# Mutating a nanobody against RecO

The target is the DNA repair protein RecO from an unclassified Elusimicrobiota bacterium.

Target sequence: MIFCDRGIVLWRRPLRENDRIVTVYTEERGKLEVNFKSVRLPKGKLKALSEPISFGDYRFFLKNGSNFPVCTGGKTLSVFPGIRRDMDRMVMALYCCEVVSRLTPAHSPSAEKYELLLGALRELDAGGLSRWMRYAFALRVMECAGFGLRHTASGLDAALWETLHAGAWAEVHALKGRPGDSDYLDNLLARFFEEQIGQRLKTEEFF

Starting nanobody, numbered sequentially rather than by an antibody scheme: QVQLQESGGGLVQPGGSLRLSCAASGTFFKVNDMGWYRQAPGKERELVASINVFDDTGYAESVEGRFTISRDNVKNTLYLQMNSLKPEDTAMYYCRDENTDSWGQGTQVTVSS

Folding the sequences together gives this model.
Amino acid sequence: MIFCDRGIVLWRRPLRENDRIVTVYTEERGKLEVNFKSVRLPKGKLKALSEPISFGDYRFFLKNGSNFPVCTGGKTLSVFPGIRRDMDRMVMALYCCEVVSRLTPAHSPSAEKYELLLGALRELDAGGLSRWMRYAFALRVMECAGFGLRHTASGLDAALWETLHAGAWAEVHALKGRPGDSDYLDNLLARFFEEQIGQRLKTEEFF
Amino acid sequence: QVQLQESGGGLVQPGGSLRLSCAASGTFFKVNDMGWYRQAPGKERELVASINVFDDTGYAESVEGRFTISRDNVKNTLYLQMNSLKPEDTAMYYCRDENTDSWGQGTQVTVSS
Repeated sequence: MIFCDRGIVLWRRPLRENDRIVTVYTEERGKLEVNFKSVRLPKGKLKALSEPISFGDYRFFLKNGSNFPVCTGGKTLSVFPGIRRDMDRMVMALYCCEVVSRLTPAHSPSAEKYELLLGALRELDAGGLSRWMRYAFALRVMECAGFGLRHTASGLDAALWETLHAGAWAEVHALKGRPGDSDYLDNLLARFFEEQIGQRLKTEEFF
Repeated sequence: QVQLQESGGGLVQPGGSLRLSCAASGTFFKVNDMGWYRQAPGKERELVASINVFDDTGYAESVEGRFTISRDNVKNTLYLQMNSLKPEDTAMYYCRDENTDSWGQGTQVTVSS
């Protein structure tokens, strides 16, 4: 079966010296593991499509009886060059990818979660960044995944809490906060991920 | 350019252990995917272990349970802990930066009585 979907590369692993297994978060089919054959050979035309933090149109082939589609082509829509020029934006983008990866079962589509990730990457690409962004992103993905805290009491100012859950990125970036708010949010998220996936997020160490 | 330098290889008896290190130059180590590969004489180079930026790991079936890949982002160093070594583990071992496709020069591991 041949099918097309838009997707965002979350991460990848080598399969062999020249092949990769790429985790693509797709708009209509959720998180897929996809074989990218010969991507490392000199004439490997799929190389750009396999780069982490890439957004593209993808063409897949799924053989009868296989759970493991092969990428047969596509078109890169963005590699987010603004992110790639700036280490702080790169680590934030990787954080967003890790959050989505850990909180998304395979083959579980969510238009809201997909658009949240794509929107965050576009904001980063355009230069929007703040220390509050990772908290807002994580809390919003938790909401999409059924672990929402938006309407629960918090130890934070009510307006700040609401902005983290629902504010536009410009409002998130303008947040001031109080001493100890970041520590509160760090502990909240660390406890959540330790409870839900058995570990803290690796990219948490970059902040 | 990324520079990679392996060390820690040597001669070891079957059942023994070695720890390989790969020192990386530059500031991109912490955001890059890394891998260990090996090549025995007359054979194709094969993937042994991989680790991504999220510390998700993968292993070749022949080494799973015996080898452990890890990384230290402060020291910019990739590790391969090799336990319960067998004669078939004899090979030149290479580290690779999976983002830049850069290779180290390799370190020889020989498992022999």

All structures and changes in binding here are computed predictions, not measurements.

Round 1. How does the starting binder respond to F28Y/F54I? Result: it ranks better, and the pair is carried forward. In CDR1, Y28 rests on target M87 as F28 did. In CDR2, the smaller I54 keeps target W11 and E98, gives up L94, C97 and T203, and reaches K202. A branched side chain may suit this partly charged site, though either mutation could be responsible.

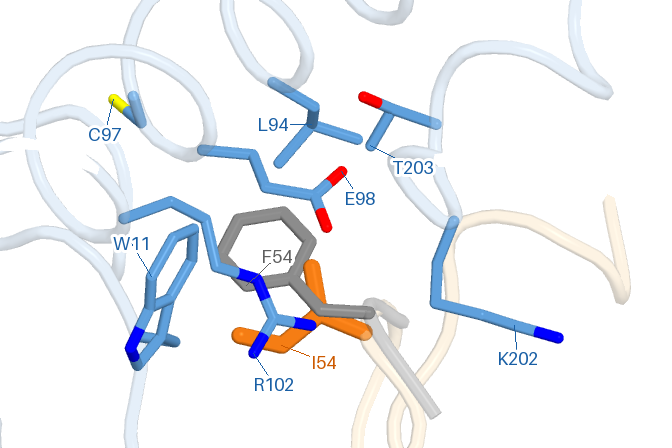
Binder mutation F54I near target W11, E98 and K202, with the old side chain gray, the new one orange and target residues blue. Dashes in these pictures mark polar contacts in a single prediction; only those that persist from model to model count as bonds in the text.

Round 2. What does D33E/N99F do to the running best? Result: the pair is predicted to impair binding greatly and is dropped. The longer E33 in CDR1 keeps the salt bridge to target R12 and adds R20. In CDR3, N99 only grazed R12, while F99 lies against target R84. These contacts do not explain the loss.

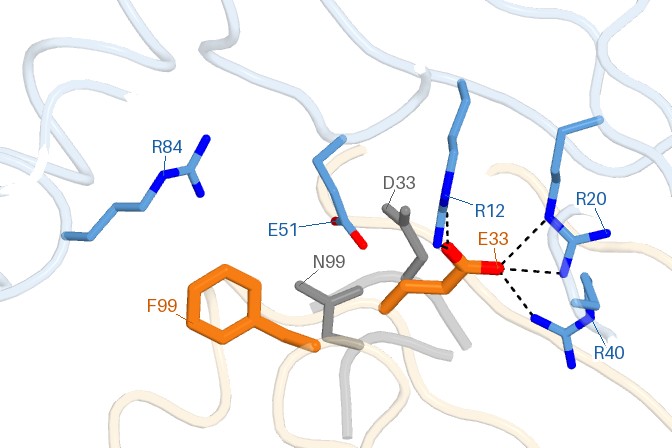
Binder mutations D33E/N99F with target R12, R20 and R84.

Round 3. What about N32F/D33E/N99F? Result: this design ranks better and becomes the running best. N32 had no steady contact, whereas F32 covers a hydrophobic patch on the target's helices: M87, M90, V91, L94 and F206. F99 now meets target P52 and M90, E33 pairs with R12, and binder K30 gains a hydrogen bond to the F206 backbone. Only N32F separates this design from the previous one, so it makes the difference, probably by burying that patch.

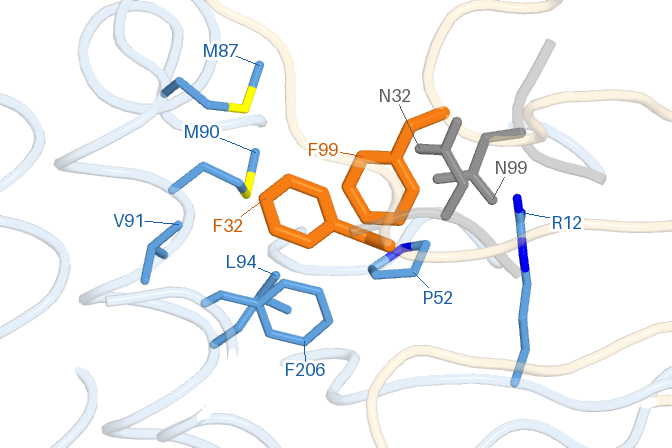
Binder mutations N32F/N99F with target P52, M87, M90, V91, L94 and F206.

Round 4. How does F32Y/T57R fare? Result: a much weaker binder is expected, so neither mutation stays. Y32 retains most of the ring's contacts but loses target M90, and CDR2 position 57 has no steady contact before or after. A hydroxyl may be costly among nonpolar residues, although R57 could also contribute.

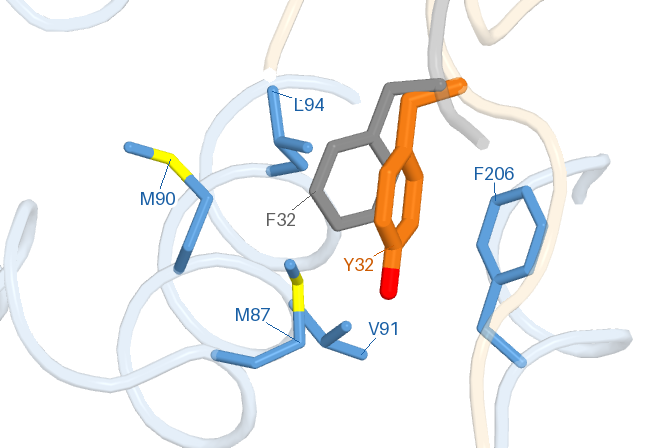
Binder mutation F32Y with target M87, M90, V91, L94 and F206.

Round 5. What follows from N52M/I54D in CDR2? Result: the design ranks far worse and is discarded. Binder N52 was hydrogen bonded to the backbone of target R12, which methionine's side chain cannot do, and D54 would bring negative charge near target E98. Both explanations are tentative, since the mutant cannot be placed reliably on the target.

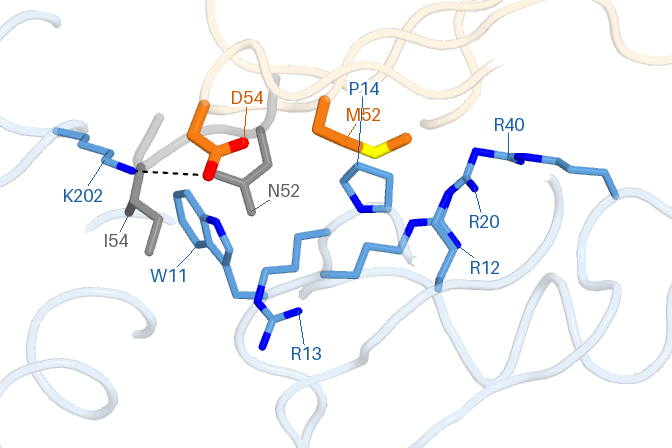
Binder mutations N52M/I54D with target W11, R12 and K202.

Round 6. How does I54F/F99Y compare? Result: it is predicted to be very harmful and is not kept. F54 trades target K202 for T203. Y99 leaves target P52, touches M87 and hydrogen bonds to the R84 backbone. The binder shifts, and its K30 and F32 lose their links to target F206, which may outweigh the new bond.

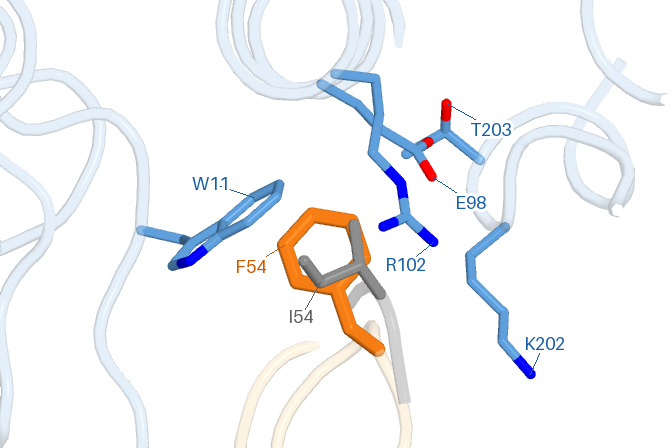
Binder mutation I54F with target W11, E98, K202 and T203.

Round 7. What happens with F29I/I54R? Result: predicted binding is severely impaired, and the running best stands. F29 in CDR1 only brushed target M87, while I54 sat against W11, E98 and K202. Arginine might be repelled by target K202 and R102, but the model offers no trustworthy arrangement in which to check.

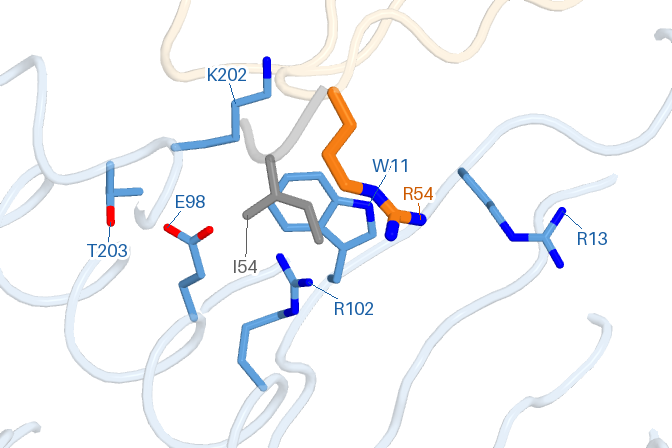
Binder mutation I54R with target W11, E98, R102 and K202.

Round 8. What is the effect of F29L/Y59N? Result: the pair is predicted to be harmless but no help, so it is not adopted. L29 loses a faint contact with target M87, and CDR2 position 59 has no lasting contact either way. Neither aromatic ring seems necessary.

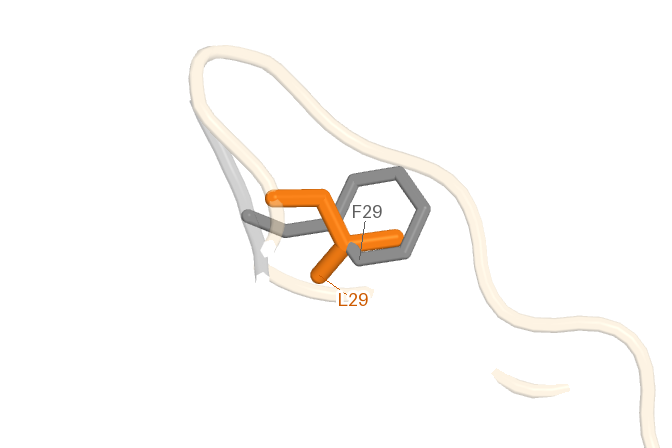
Binder mutation F29L, with no target residue near enough to draw.

Round 9. Where does K30S/E33D/V53I rank? Result: it ranks far worse and is set aside. S30 gives up the lysine's contacts with target M87 and V91 and its bond to the F206 backbone. D33 keeps the R12 salt bridge but no longer lies along that side chain. In CDR2, I53 adds target W11 to L94 and F206. The shortened side chains are plausible causes, but neither is isolated.

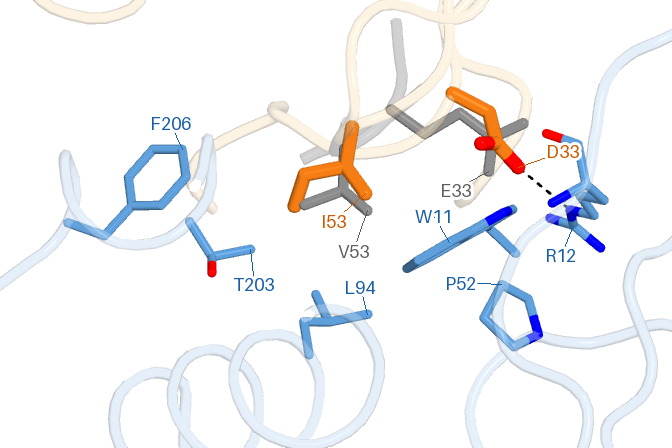
Binder mutations V53I/E33D with target W11, R12, L94 and F206.

Round 10. What does N52W/I54N do? Result: the mutant is expected to be a far weaker binder and is rejected. It replaces the asparagine bonded to target R12 with a bulky ring and puts a polar amide where I54 met target W11. Crowding or lost packing could matter, but the predicted placement is too uncertain to say.

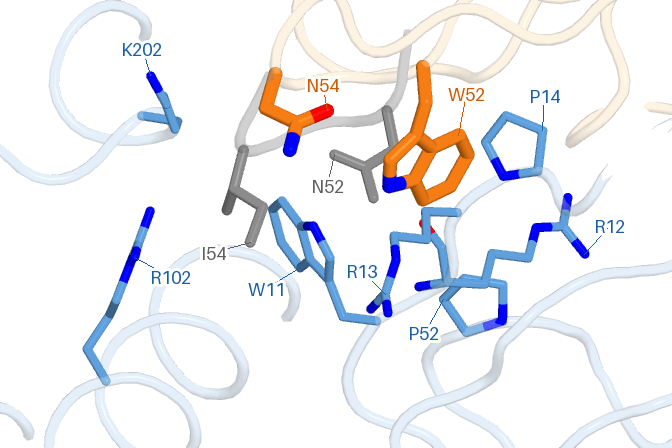
Binder mutations N52W/I54N with target W11, R12 and K202.

Round 11. And I54E/G58A, both in CDR2? Result: the pair is predicted to be very harmful and is dropped. A58 settles on target P14, which glycine hardly reached. E54 hydrogen bonds to target W11 but sits close to the like-charged target E98. Repulsion may explain why the binder shifts, pulling its K30 from target M87 and F206 and its F32 from M90.

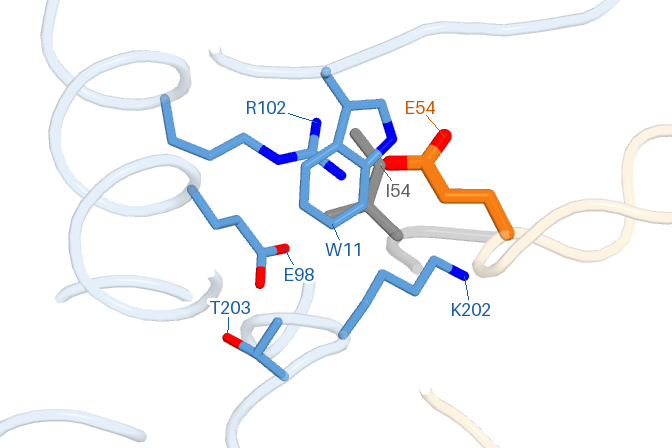
Binder mutation I54E with target W11, E98 and K202.

Round 12. How does K30L/G58R/E98Y perform? Result: it ranks much worse, leaving the running best unchanged. L30 touches target M87 and F206 but lacks lysine's hydrogen bond. R58 brings positive charge against target R13. In CDR3, binder E98 made only glancing contacts, while Y98 meets target P14 and bonds to R12 through its backbone. The lost bond and like charges may outweigh those gains.

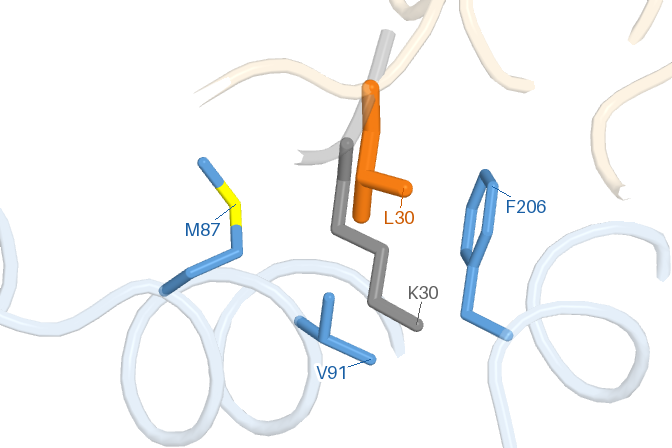
Binder mutation K30L with target M87, V91 and F206.

Round 13. What comes of F32S/D56N? Result: a large loss in binding is predicted, and both mutations are discarded. S32 loses the ring's whole hydrophobic patch, with binder V31 taking over target M90 and L94. CDR2 position 56 is marginal before and after, skimming target R13. Removing the ring is the likelier cause, consistent with round 3.

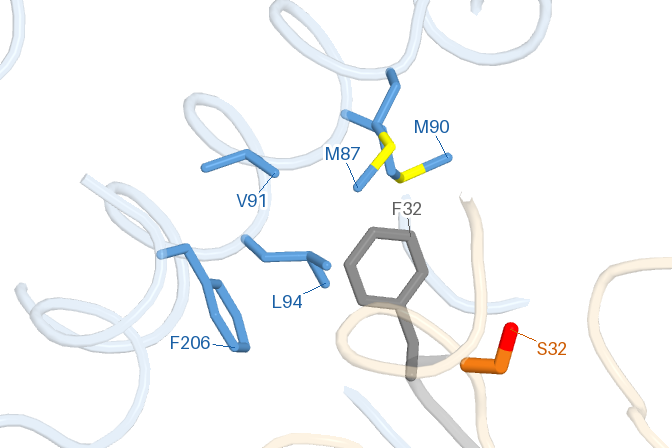
Binder mutation F32S with target M87, M90, V91, L94 and F206.

Round 14. How does the binder take V53G/I54F? Result: it is expected to be much weaker, so the pair is not retained. F54 touches the same target residues as I54, but G53 abandons the valine's packing on target L94 and F206. The binder shifts, perhaps because that nonpolar support is gone.

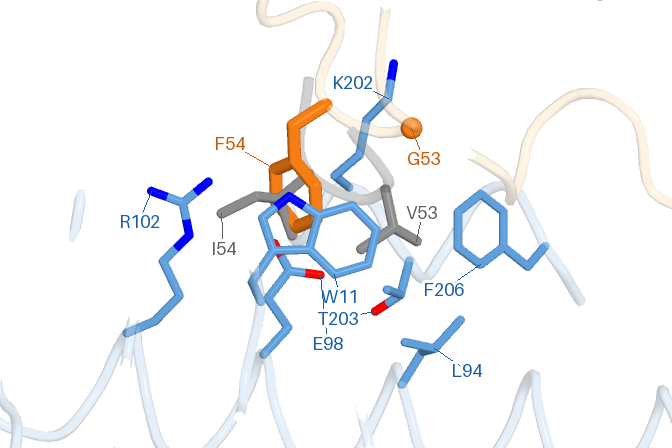
Binder mutations V53G/I54F with target W11, L94, K202 and F206.

Round 15. What about F32I/N52I/Y59W? Result: the design ranks far worse and goes no further. I32 touches target W11, M87 and L94 but misses M90, V91 and F206. I52 swaps the bond to target R12 for packing on W11 and R13, and W59 scarcely reaches the target. Hydrophobicity alone seems a poor substitute for the ring's shape or the amide's bond.

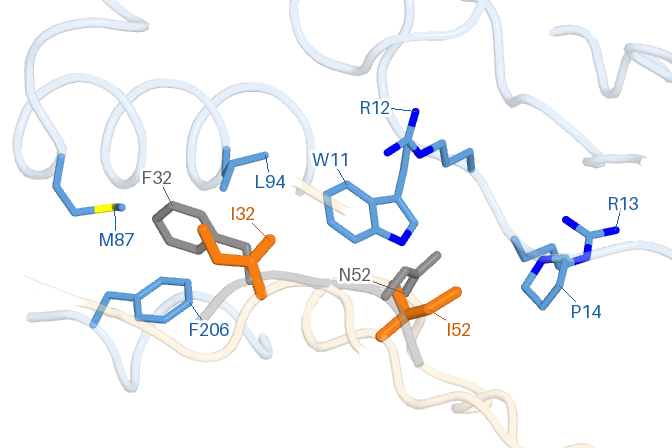
Binder mutations F32I/N52I with target W11, R12, R13, M87 and L94.

Round 16. What does N52Y/T57V/F99Y change? Result: the trio is predicted to impair binding greatly and is dropped. Binder Y52 presses on target W11, R12 and P52 without the backbone bond. Y99 leaves target P52 and M90, and V57 gains only a faint contact with P14. The binder shifts, possibly to accommodate the larger residue at its position 52.

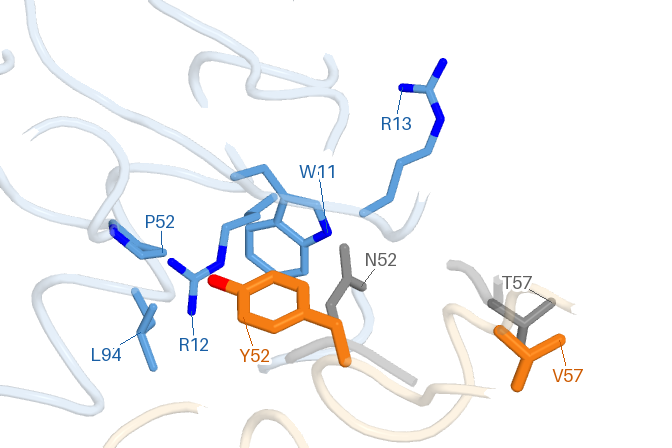
Binder mutations N52Y/T57V with target W11, R12 and P52.

Round 17. How does F29E/D101E fare? Result: it is predicted to improve binding and is kept. E29 lies against target M87, which F29 only brushed, while binder F32 loses that contact. In CDR3, D101 had no steady partner, but the longer E101 forms a salt bridge with target K47, despite the like-charged E51 nearby. That reach may help, though the mutations are not tested separately.

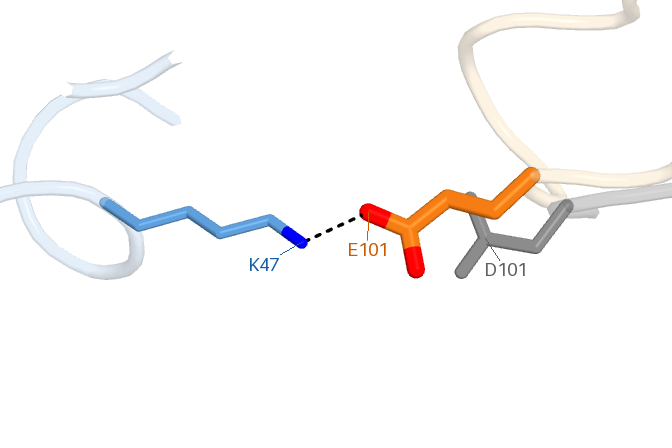
Binder mutation D101E with target K47.

The overall best design carries F28Y/F29E/N32F/D33E/F54I/N99F/D101E. It ranks far better than the start, and its interface is predicted with confidence.

Final sequence: QVQLQESGGGLVQPGGSLRLSCAASGTYEKVFEMGWYRQAPGKERELVASINVIDDTGYAESVEGRFTISRDNVKNTLYLQMNSLKPEDTAMYYCRDEFTESWGQGTQVTVSS

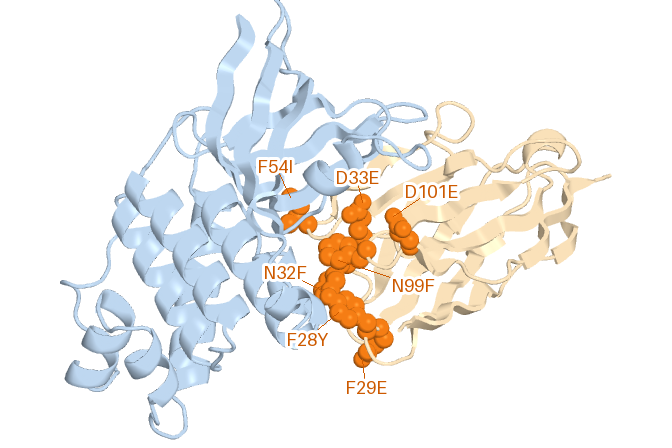
The final complex, with the target pale blue, the binder pale orange and side chains that differ from the start as orange spheres.

Against RecO, the predictions favor nonpolar cover for the target's patch of M87, M90, V91, L94 and F206. Phenylalanine at binder position 32 has the clearest support, with V53 and F99 packing alongside it. The medium-sized, nonpolar I54 suits the site beside target W11, E98 and K202.

Around that core, they favor hydrogen bonds from binder K30 and N52 to the backbones of target F206 and R12. Acidic side chains meet the target's positive charges: binder E33 with R12, D55 with K202, E98 with R20 and E101 with K47. Binder positions 29 and 59 appear tolerant.

The predictions discourage smaller or more polar residues at binder position 32, replacing K30 or N52, glycine at 53, charged or polar residues or phenylalanine at 54, tyrosine at 99, and positive charge beside target R13. These warnings come from combined mutations, so each single one remains an inference.